Client: The target is a carrier domain-containing protein from Enterobacterales: MENNMMPGSALSSDLQLIRGELYAMLAYRLGRKKADIAGRLNLAADLYVDSLDWVEIEIGVAETFGVELKENDVASMQTVDDLLRFLVEALDAQRFNGK

The starting nanobody is: QVQLQESGGGLVQPGGSLRLSCAASGTDFSRNVTGWYRQAPGKERELVASIARNGGTDYAESVEGRFTISRDNVKNTLYLQMNSLKPEDTAMYYCRDVHVDSWGQGTQVTVSS

In silico complex, binder last:
Amino acid sequence: MENNMMPGSALSSDLQLIRGELYAMLAYRLGRKKADIAGRLNLAADLYVDSLDWVEIEIGVAETFGVELKENDVASMQTVDDLLRFLVEALDAQRFNGK
Amino acid sequence: QVQLQESGGGLVQPGGSLRLSCAASGTDFSRNVTGWYRQAPGKERELVASIARNGGTDYAESVEGRFTISRDNVKNTLYLQMNSLKPEDTAMYYCRDVHVDSWGQGTQVTVSS
């Protein structure tokens, strides 16, 4: 898929839904208000996510979305938007694999 | 294969209430991220509310405090309780399951005096 998502694509309609649930989950797991979560924030530098918090996030992603985070995936993530992008791609792949 | 059927819409006066339902077959709402969208004439479809696999909910700012999403896992049915309805809530309402590639037919909500 192209780097810039086209407006009106099937998965772009789900972006609002996925982002909202991700922000709510992060806020809950990190002890923050949802309003304090934004895509540009760096997980380590801005949200102070440490190794214990990553365990909480991995659990939350699995419980919320049914998506497993693996070590290679986590190592490449710096911002909340990186995590969102991963989730969108993982959920899209599950839709095709459900056949 | 997957079927989503919305119901419960109608004509209501401002300040009134409606409860929307979405019955599903061919998918399991209890394991999926689901939600309600709405589309007013001439506007893009927008998210109204969502409920995650574990039951976590999220709402659009414009409806928070007035609308409540819920799910009955036994009946495989998604609900939207809409209170304090306003004319700007007038739209076709659609249920959505992120894990399937389809939309239901929608149910019309019209808020008018």
């Amino acid at each position: 898929m192209e780097n810039n998502m086209m407006p009106g694509s099937a998965l772009s309609s789900d972006l609002q839904l996925i982002r909202g649930e991700l922000y709510a989950m992060l806020a809950y797991r990190l002890g923050r208000k949802k309003a304090d979560i934004a895509g540009r924030l760096n997980l380590a530098a801005d949200l102070y996510v440490d190794s214990l918090d990553w365990v909480e996030i991995e659990i939350g992603v699995a419980e919320t979305f049914g998506v497993e985070l693996k070590e290679n995936d986590v190592a490449s993530m710096q911002t909340v938007d990186d995590l969102l992008r991963f989730l969108v791609e993982a959920l899209d792949a599950q839709r095709f694999n459900g056949k | 294969q997957v079927q989503l059927q919305e119901s419960g819409g109608g004509l209501v006066q401002p300040g009134g209430s409606l409860r929307l339902s979405c019955a599903a077959s061919g998918t399991d709402f209890s394991r999926n991220v689901t939600g309600w969208y709405r589309q007013a004439p001439g506007k893009e479809r927008e998210l109204v509310a969502s409920i995650a696999r574990n039951g976590g909910t999220d709402y659009a700012e414009s409806v928070e405090g007035r609308f409540t999403i819920s799910r009955d896992n036994v009946k495989n049915t998604l609900y939207l309780q809409m209170n304090s309805l306003k004319p700007e809530d007038t739209a076709m309402y659609y249920c959505r399951d992120v894990h399937v590639d389809s939309w239901g037919q929608g149910t019309q909500v019209t808020v008018s005096s």

Consultant: All structures and binding effects here are computed predictions, not measurements.

Client: Numbering each chain sequentially, what does I51K+N54S+G56R do to the nanobody?

Consultant: Binder I51 and G56 graze target E21, while N54 shares a backbone hydrogen bond with target E63. Predicted affinity decreases. S54 keeps that bond, and R56 gains a salt bridge to E21, so these contacts don't explain the loss.

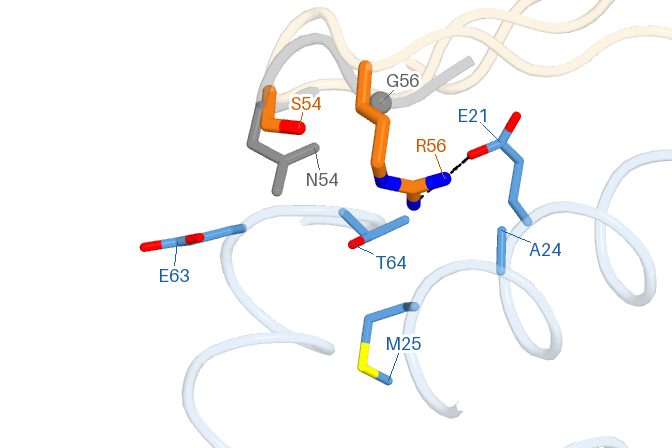
G56R and N54S near target E21, A24 and E63, with old side chains gray, new ones orange and target residues blue. Throughout, dashed lines are the polar contacts of just the one model drawn; the text follows the consensus of the predictions, so the two can differ.

Client: What about G56N alone?

Consultant: G56 only brushes target E21. This mutant scores above the start and becomes the parent, the design that later mutants build on. N56 hardly touches E21 either, leaving the gain unexplained.

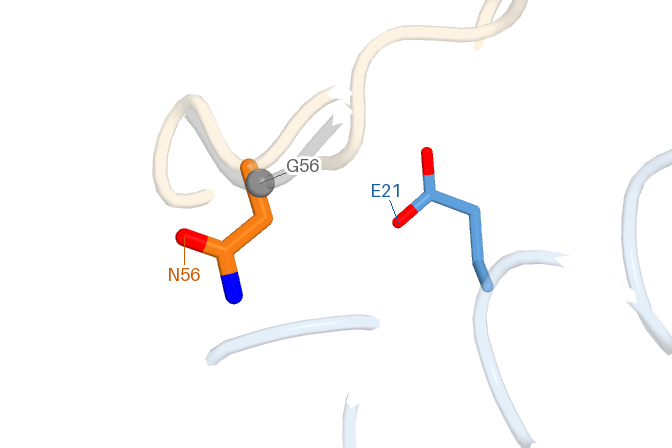
G56N beside target E21.

Client: And N32K?

Consultant: N32, in CDR1, has no steady contact with the target. The mutant is expected to be a weaker binder and is set aside. Lysine finds no partner either, so the cause may lie within the loop.

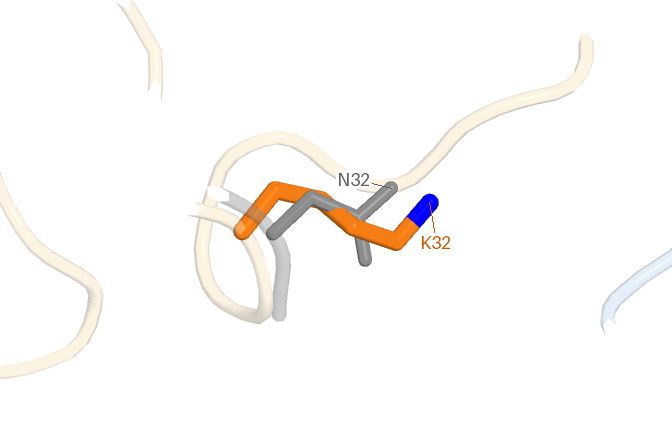
N32K, with no target residue near enough to draw.

Client: How does H99M+D101E fare?

Consultant: In CDR3, H99 skims target L91, Q94 and R95, and D101 forms a salt bridge with R95. Predicted affinity increases, and both mutations carry forward. M99 now packs against all three residues, while E101 rests on R95. Methionine's flexible, nonpolar side chain probably suits this helix surface, though neither mutation is tested alone.

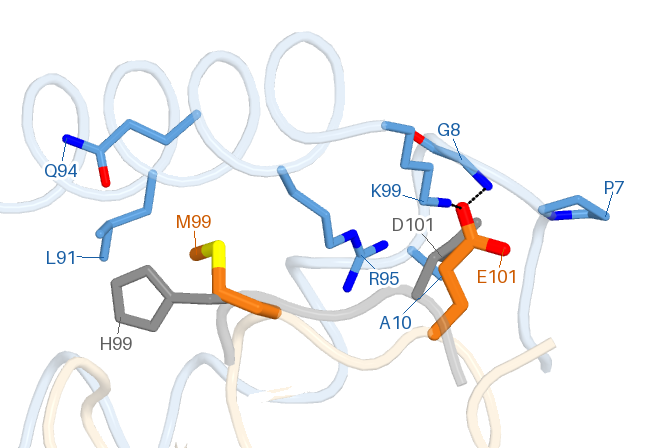
H99M and D101E near target L91, Q94 and R95.

Client: What happens with V33Q+I51F+R53N?

Consultant: Binder V33 sits against target L17 and F65, I51 grazes target E21, and R53 bonds backbone to backbone with target T64. The mutant scores far below the parent. No reliable binding position emerges. Polar glutamine may suit the hydrophobic patch poorly, but any of the three could contribute.

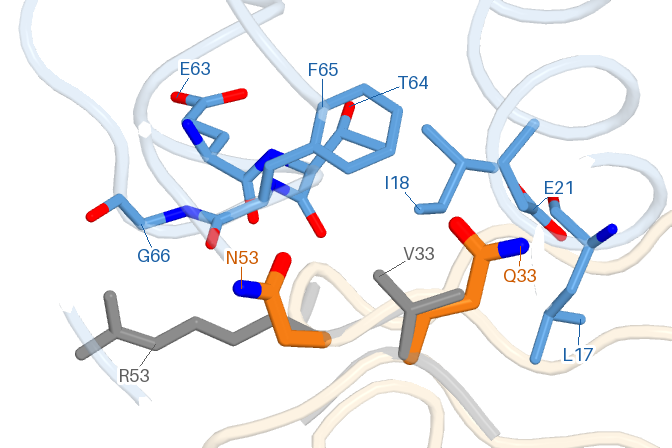
V33Q and R53N, laid onto the parent's pose, near target L17, T64 and F65.

Client: And I51L+N56H+D58L?

Consultant: In CDR2, I51 and N56 scarcely reach target E21, while D58 touches target A24 and pairs with target K34. This is expected to be a stronger binder and becomes the parent. H56 hydrogen-bonds to E21, L58 lies against target G20, E21 and A24, and L51 stays peripheral. The small glycine and alanine plausibly leave room for leucine to cover the helix, but the credit belongs to the set.

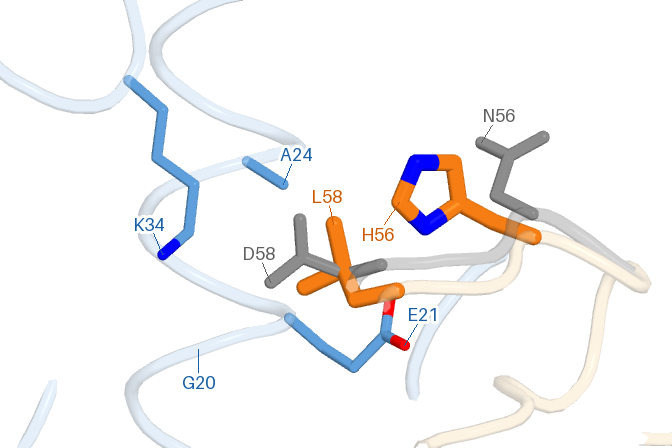
D58L and N56H near target G20, E21, A24 and K34.

Client: What does A52Y+R96K do?

Consultant: Binder A52 nestles against target E21 and T64, and R96 makes a salt bridge with target D14. Predicted affinity decreases sharply, and the complex cannot be placed with confidence. Tyrosine may be too bulky, or lysine may fail to reproduce arginine's pairing geometry.

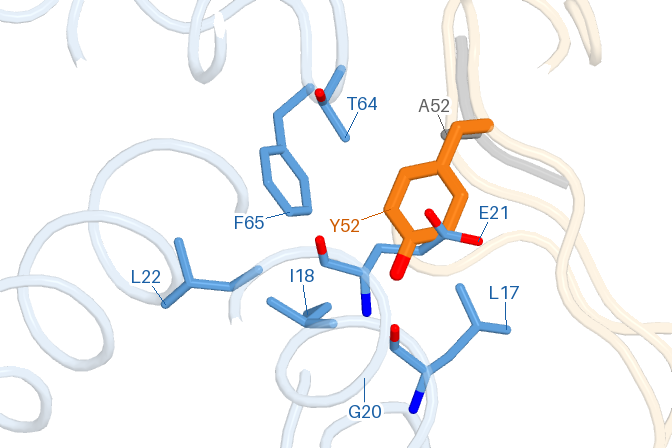
A52Y, laid onto the parent's pose, near target E21, T64 and F65.

Client: How about H56G+L58N+E101S?

Consultant: H56 bonds to target E21, L58 covers the same helix, and E101 has a salt bridge to target R95 in this parent. The mutant scores below it. N58 gains a hydrogen bond to target K34, but G56 and S101 nearly lose their partners. The lost bonds and reduced packing probably outweigh that gain.

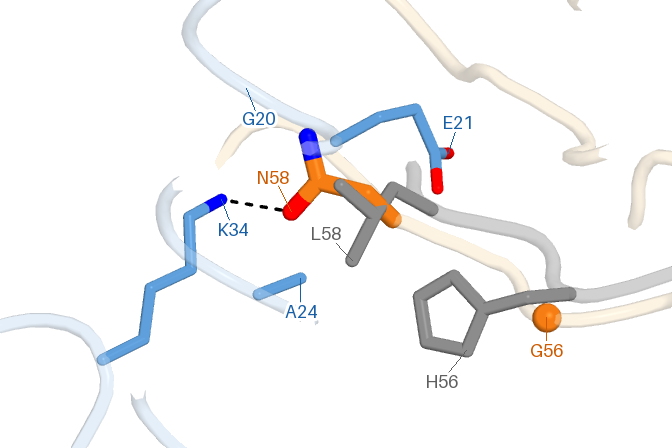
L58N and H56G near target G20, E21 and K34.

Client: And V33Q+T34S+V98I?

Consultant: V33 contacts target L17 and F65, T34 brushes L17, and V98 fits against target D14, L17 and I18. A much weaker binder is expected. Q33 hydrogen-bonds to the L17 backbone, while I98 trades D14 and I18 for target L91 and a backbone bond to R95. Both mutants containing V33Q fare badly, suggesting a nonpolar preference there without isolating it.

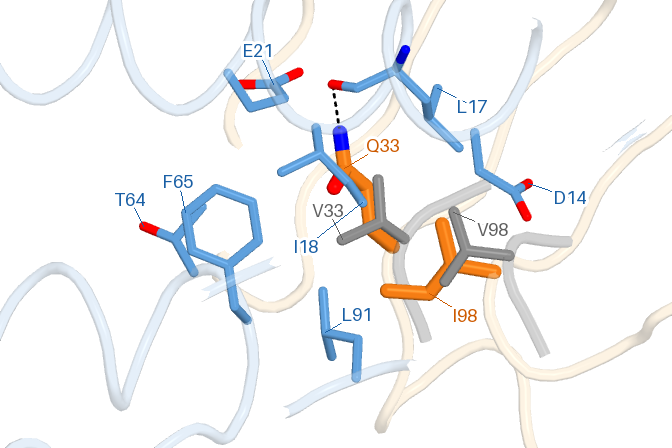
V98I and V33Q near target L17, F65 and L91.

Client: What does N32K do in the current parent?

Consultant: Binder N32 still lacks a steady partner. Predicted affinity decreases again. K32 just reaches target Q94; elsewhere, binder M99 gains contacts, while framework Y37 and L47 lose interactions with target Q16. The lysine may shift the interface indirectly.

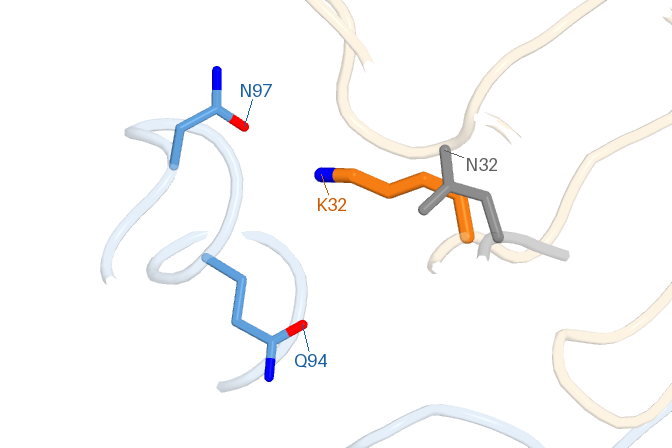
N32K near target Q94 and N97.

Client: What about S50R+V98D+E101M?

Consultant: S50 hydrogen-bonds to target E21, V98 rests on target D14, L17 and I18, and E101 pairs with target R95. The mutant scores far below the parent and has no dependable pose. Aspartate would put negative charge beside D14 and hydrophobic residues, and methionine cannot form a salt bridge; both are plausible costs.

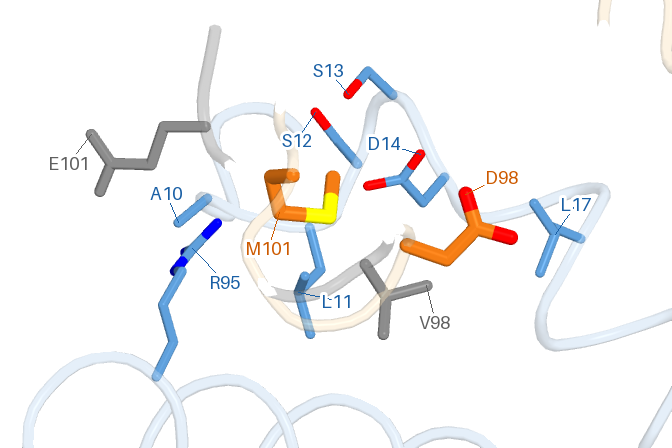
V98D and E101M, laid onto the parent's pose, near target D14, L17 and R95.

Client: And S50T+L58F+D97A?

Consultant: S50 bonds to target E21, L58 covers target G20, E21 and A24, and D97 grazes target D14. Predicted affinity decreases greatly. T50 keeps its bond, but F58 sits on target G20 and K34, and binder N54 loses its backbone bond to target E63. Larger side chains may displace CDR2, or D97 may help shape CDR3.

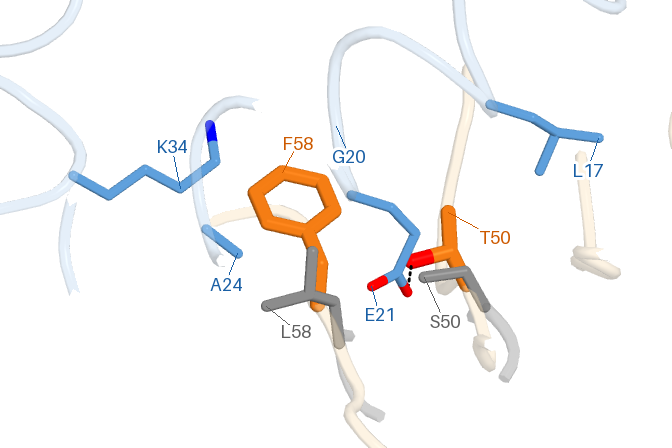
L58F and S50T near target L17, G20, E21 and K34.

Client: How does R31I fare?

Consultant: R31, in CDR1, makes no lasting target contact. The mutant scores about level with the parent, which is retained. Isoleucine makes none either, consistent with a position outside the interface.

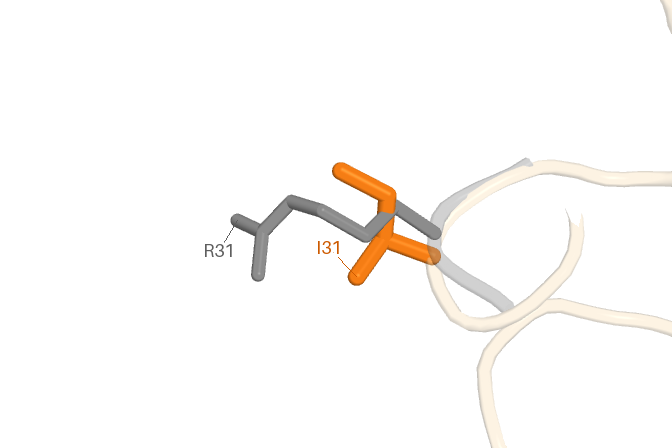
R31I, with no target residue near enough to draw.

Client: And T34S by itself?

Consultant: Binder T34 lightly touches target L17. Predicted affinity is essentially unchanged, so the parent stays. Serine makes the same faint contact, which points to V33Q, V98I or both for the earlier loss with V33Q+T34S+V98I.

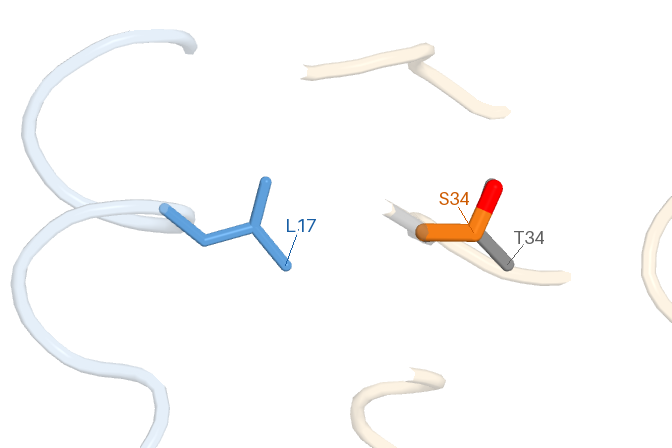
T34S beside target L17.

Client: What happens with G35S+S50I+V98K?

Consultant: G35 skims target L17, S50 bonds to target E21, and V98 contacts target D14, L17 and I18. This is expected to be a far weaker binder. The nanobody docks differently, with I50 against target L15, R85 and V88, and K98 against target E89. Losing the serine hydroxyl and charging a nonpolar contact may spoil the original fit.

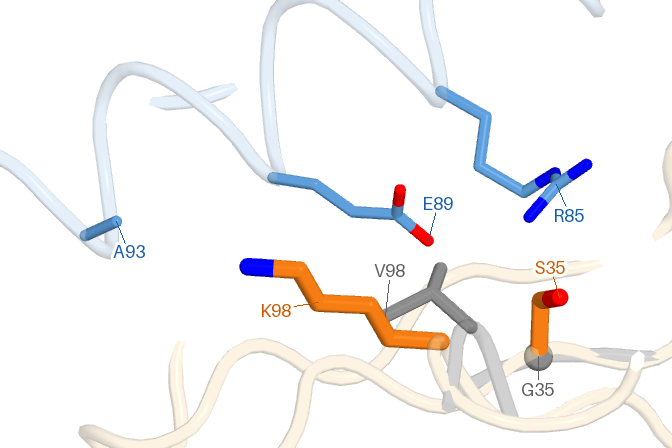
V98K and G35S near target R85 and E89, with the parent laid onto the mutant's pose.

Client: What about N54R?

Consultant: N54 lies against target E63, their backbones hydrogen-bonded. The mutant scores far below the parent. R54 gains a salt bridge to E63, but the backbone bond disappears, as do the links from binder R53, H56 and E101 to target T64, E21 and R95, respectively. Accommodating arginine seems to cost more than the charge pair returns.

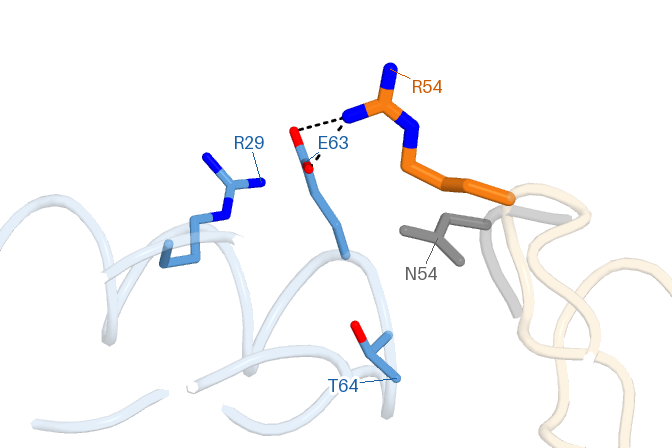
N54R near target R29, E63 and T64.

Client: And N54D+H56N+V100G?

Consultant: N54 and H56 bond to target E63 and E21, respectively, and V100 brushes target D14 and R95. Predicted affinity decreases steeply. Both bonds survive and G100 adds a backbone bond to R95, but D54 puts negative charge near E63, and binder E101 loses its salt bridge. Repulsion is a likely contributor, and glycine may also loosen CDR3.

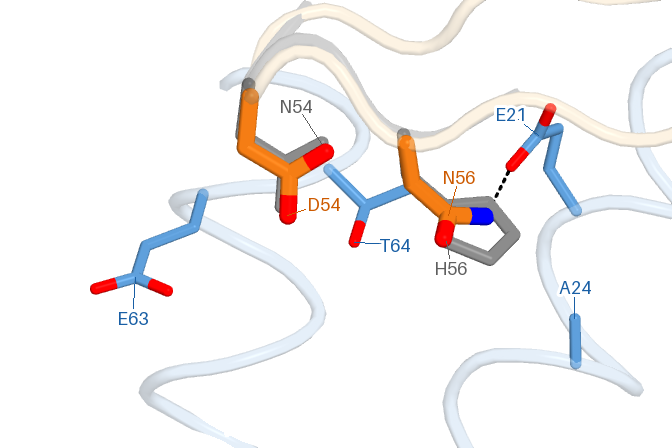
N54D and H56N near target E21, A24, E63 and T64.

Client: Which design is best overall?

Consultant: The one carrying I51L+G56H+D58L+H99M+D101E relative to the start. It is expected to be a much stronger binder, and its interface is modelled with confidence. Its sequence is: QVQLQESGGGLVQPGGSLRLSCAASGTDFSRNVTGWYRQAPGKERELVASLARNGHTLYAESVEGRFTISRDNVKNTLYLQMNSLKPEDTAMYYCRDVMVESWGQGTQVTVSS

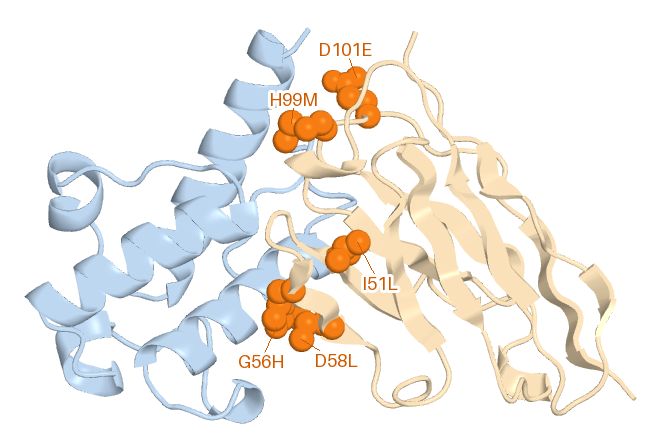
The whole complex, with the target pale blue, the binder pale orange and side chains that differ from the start as orange spheres.

Client: What does this target want from a binder?

Consultant: The predictions favor nonpolar side chains of modest size on its helices: binder V33 and V98 around target L17, L58 over target G20 and A24, and M99 against target L91. Polar partners complete the site, with binder S50 and H56 bonding to target E21, R96 pairing with target D14, and E101 with target R95. In CDR2, they favor keeping A52 small and preserving the backbone bonds from R53 and N54 to target T64 and E63.

They disfavor lysine at binder position 32 and arginine at 54. Less certainly, since these mutations come in combinations, they argue against aspartate at 54, extra bulk at 50 and 52, and polar or charged residues at 33 and 98. A new salt bridge is not enough to raise predicted affinity when the surrounding fit suffers.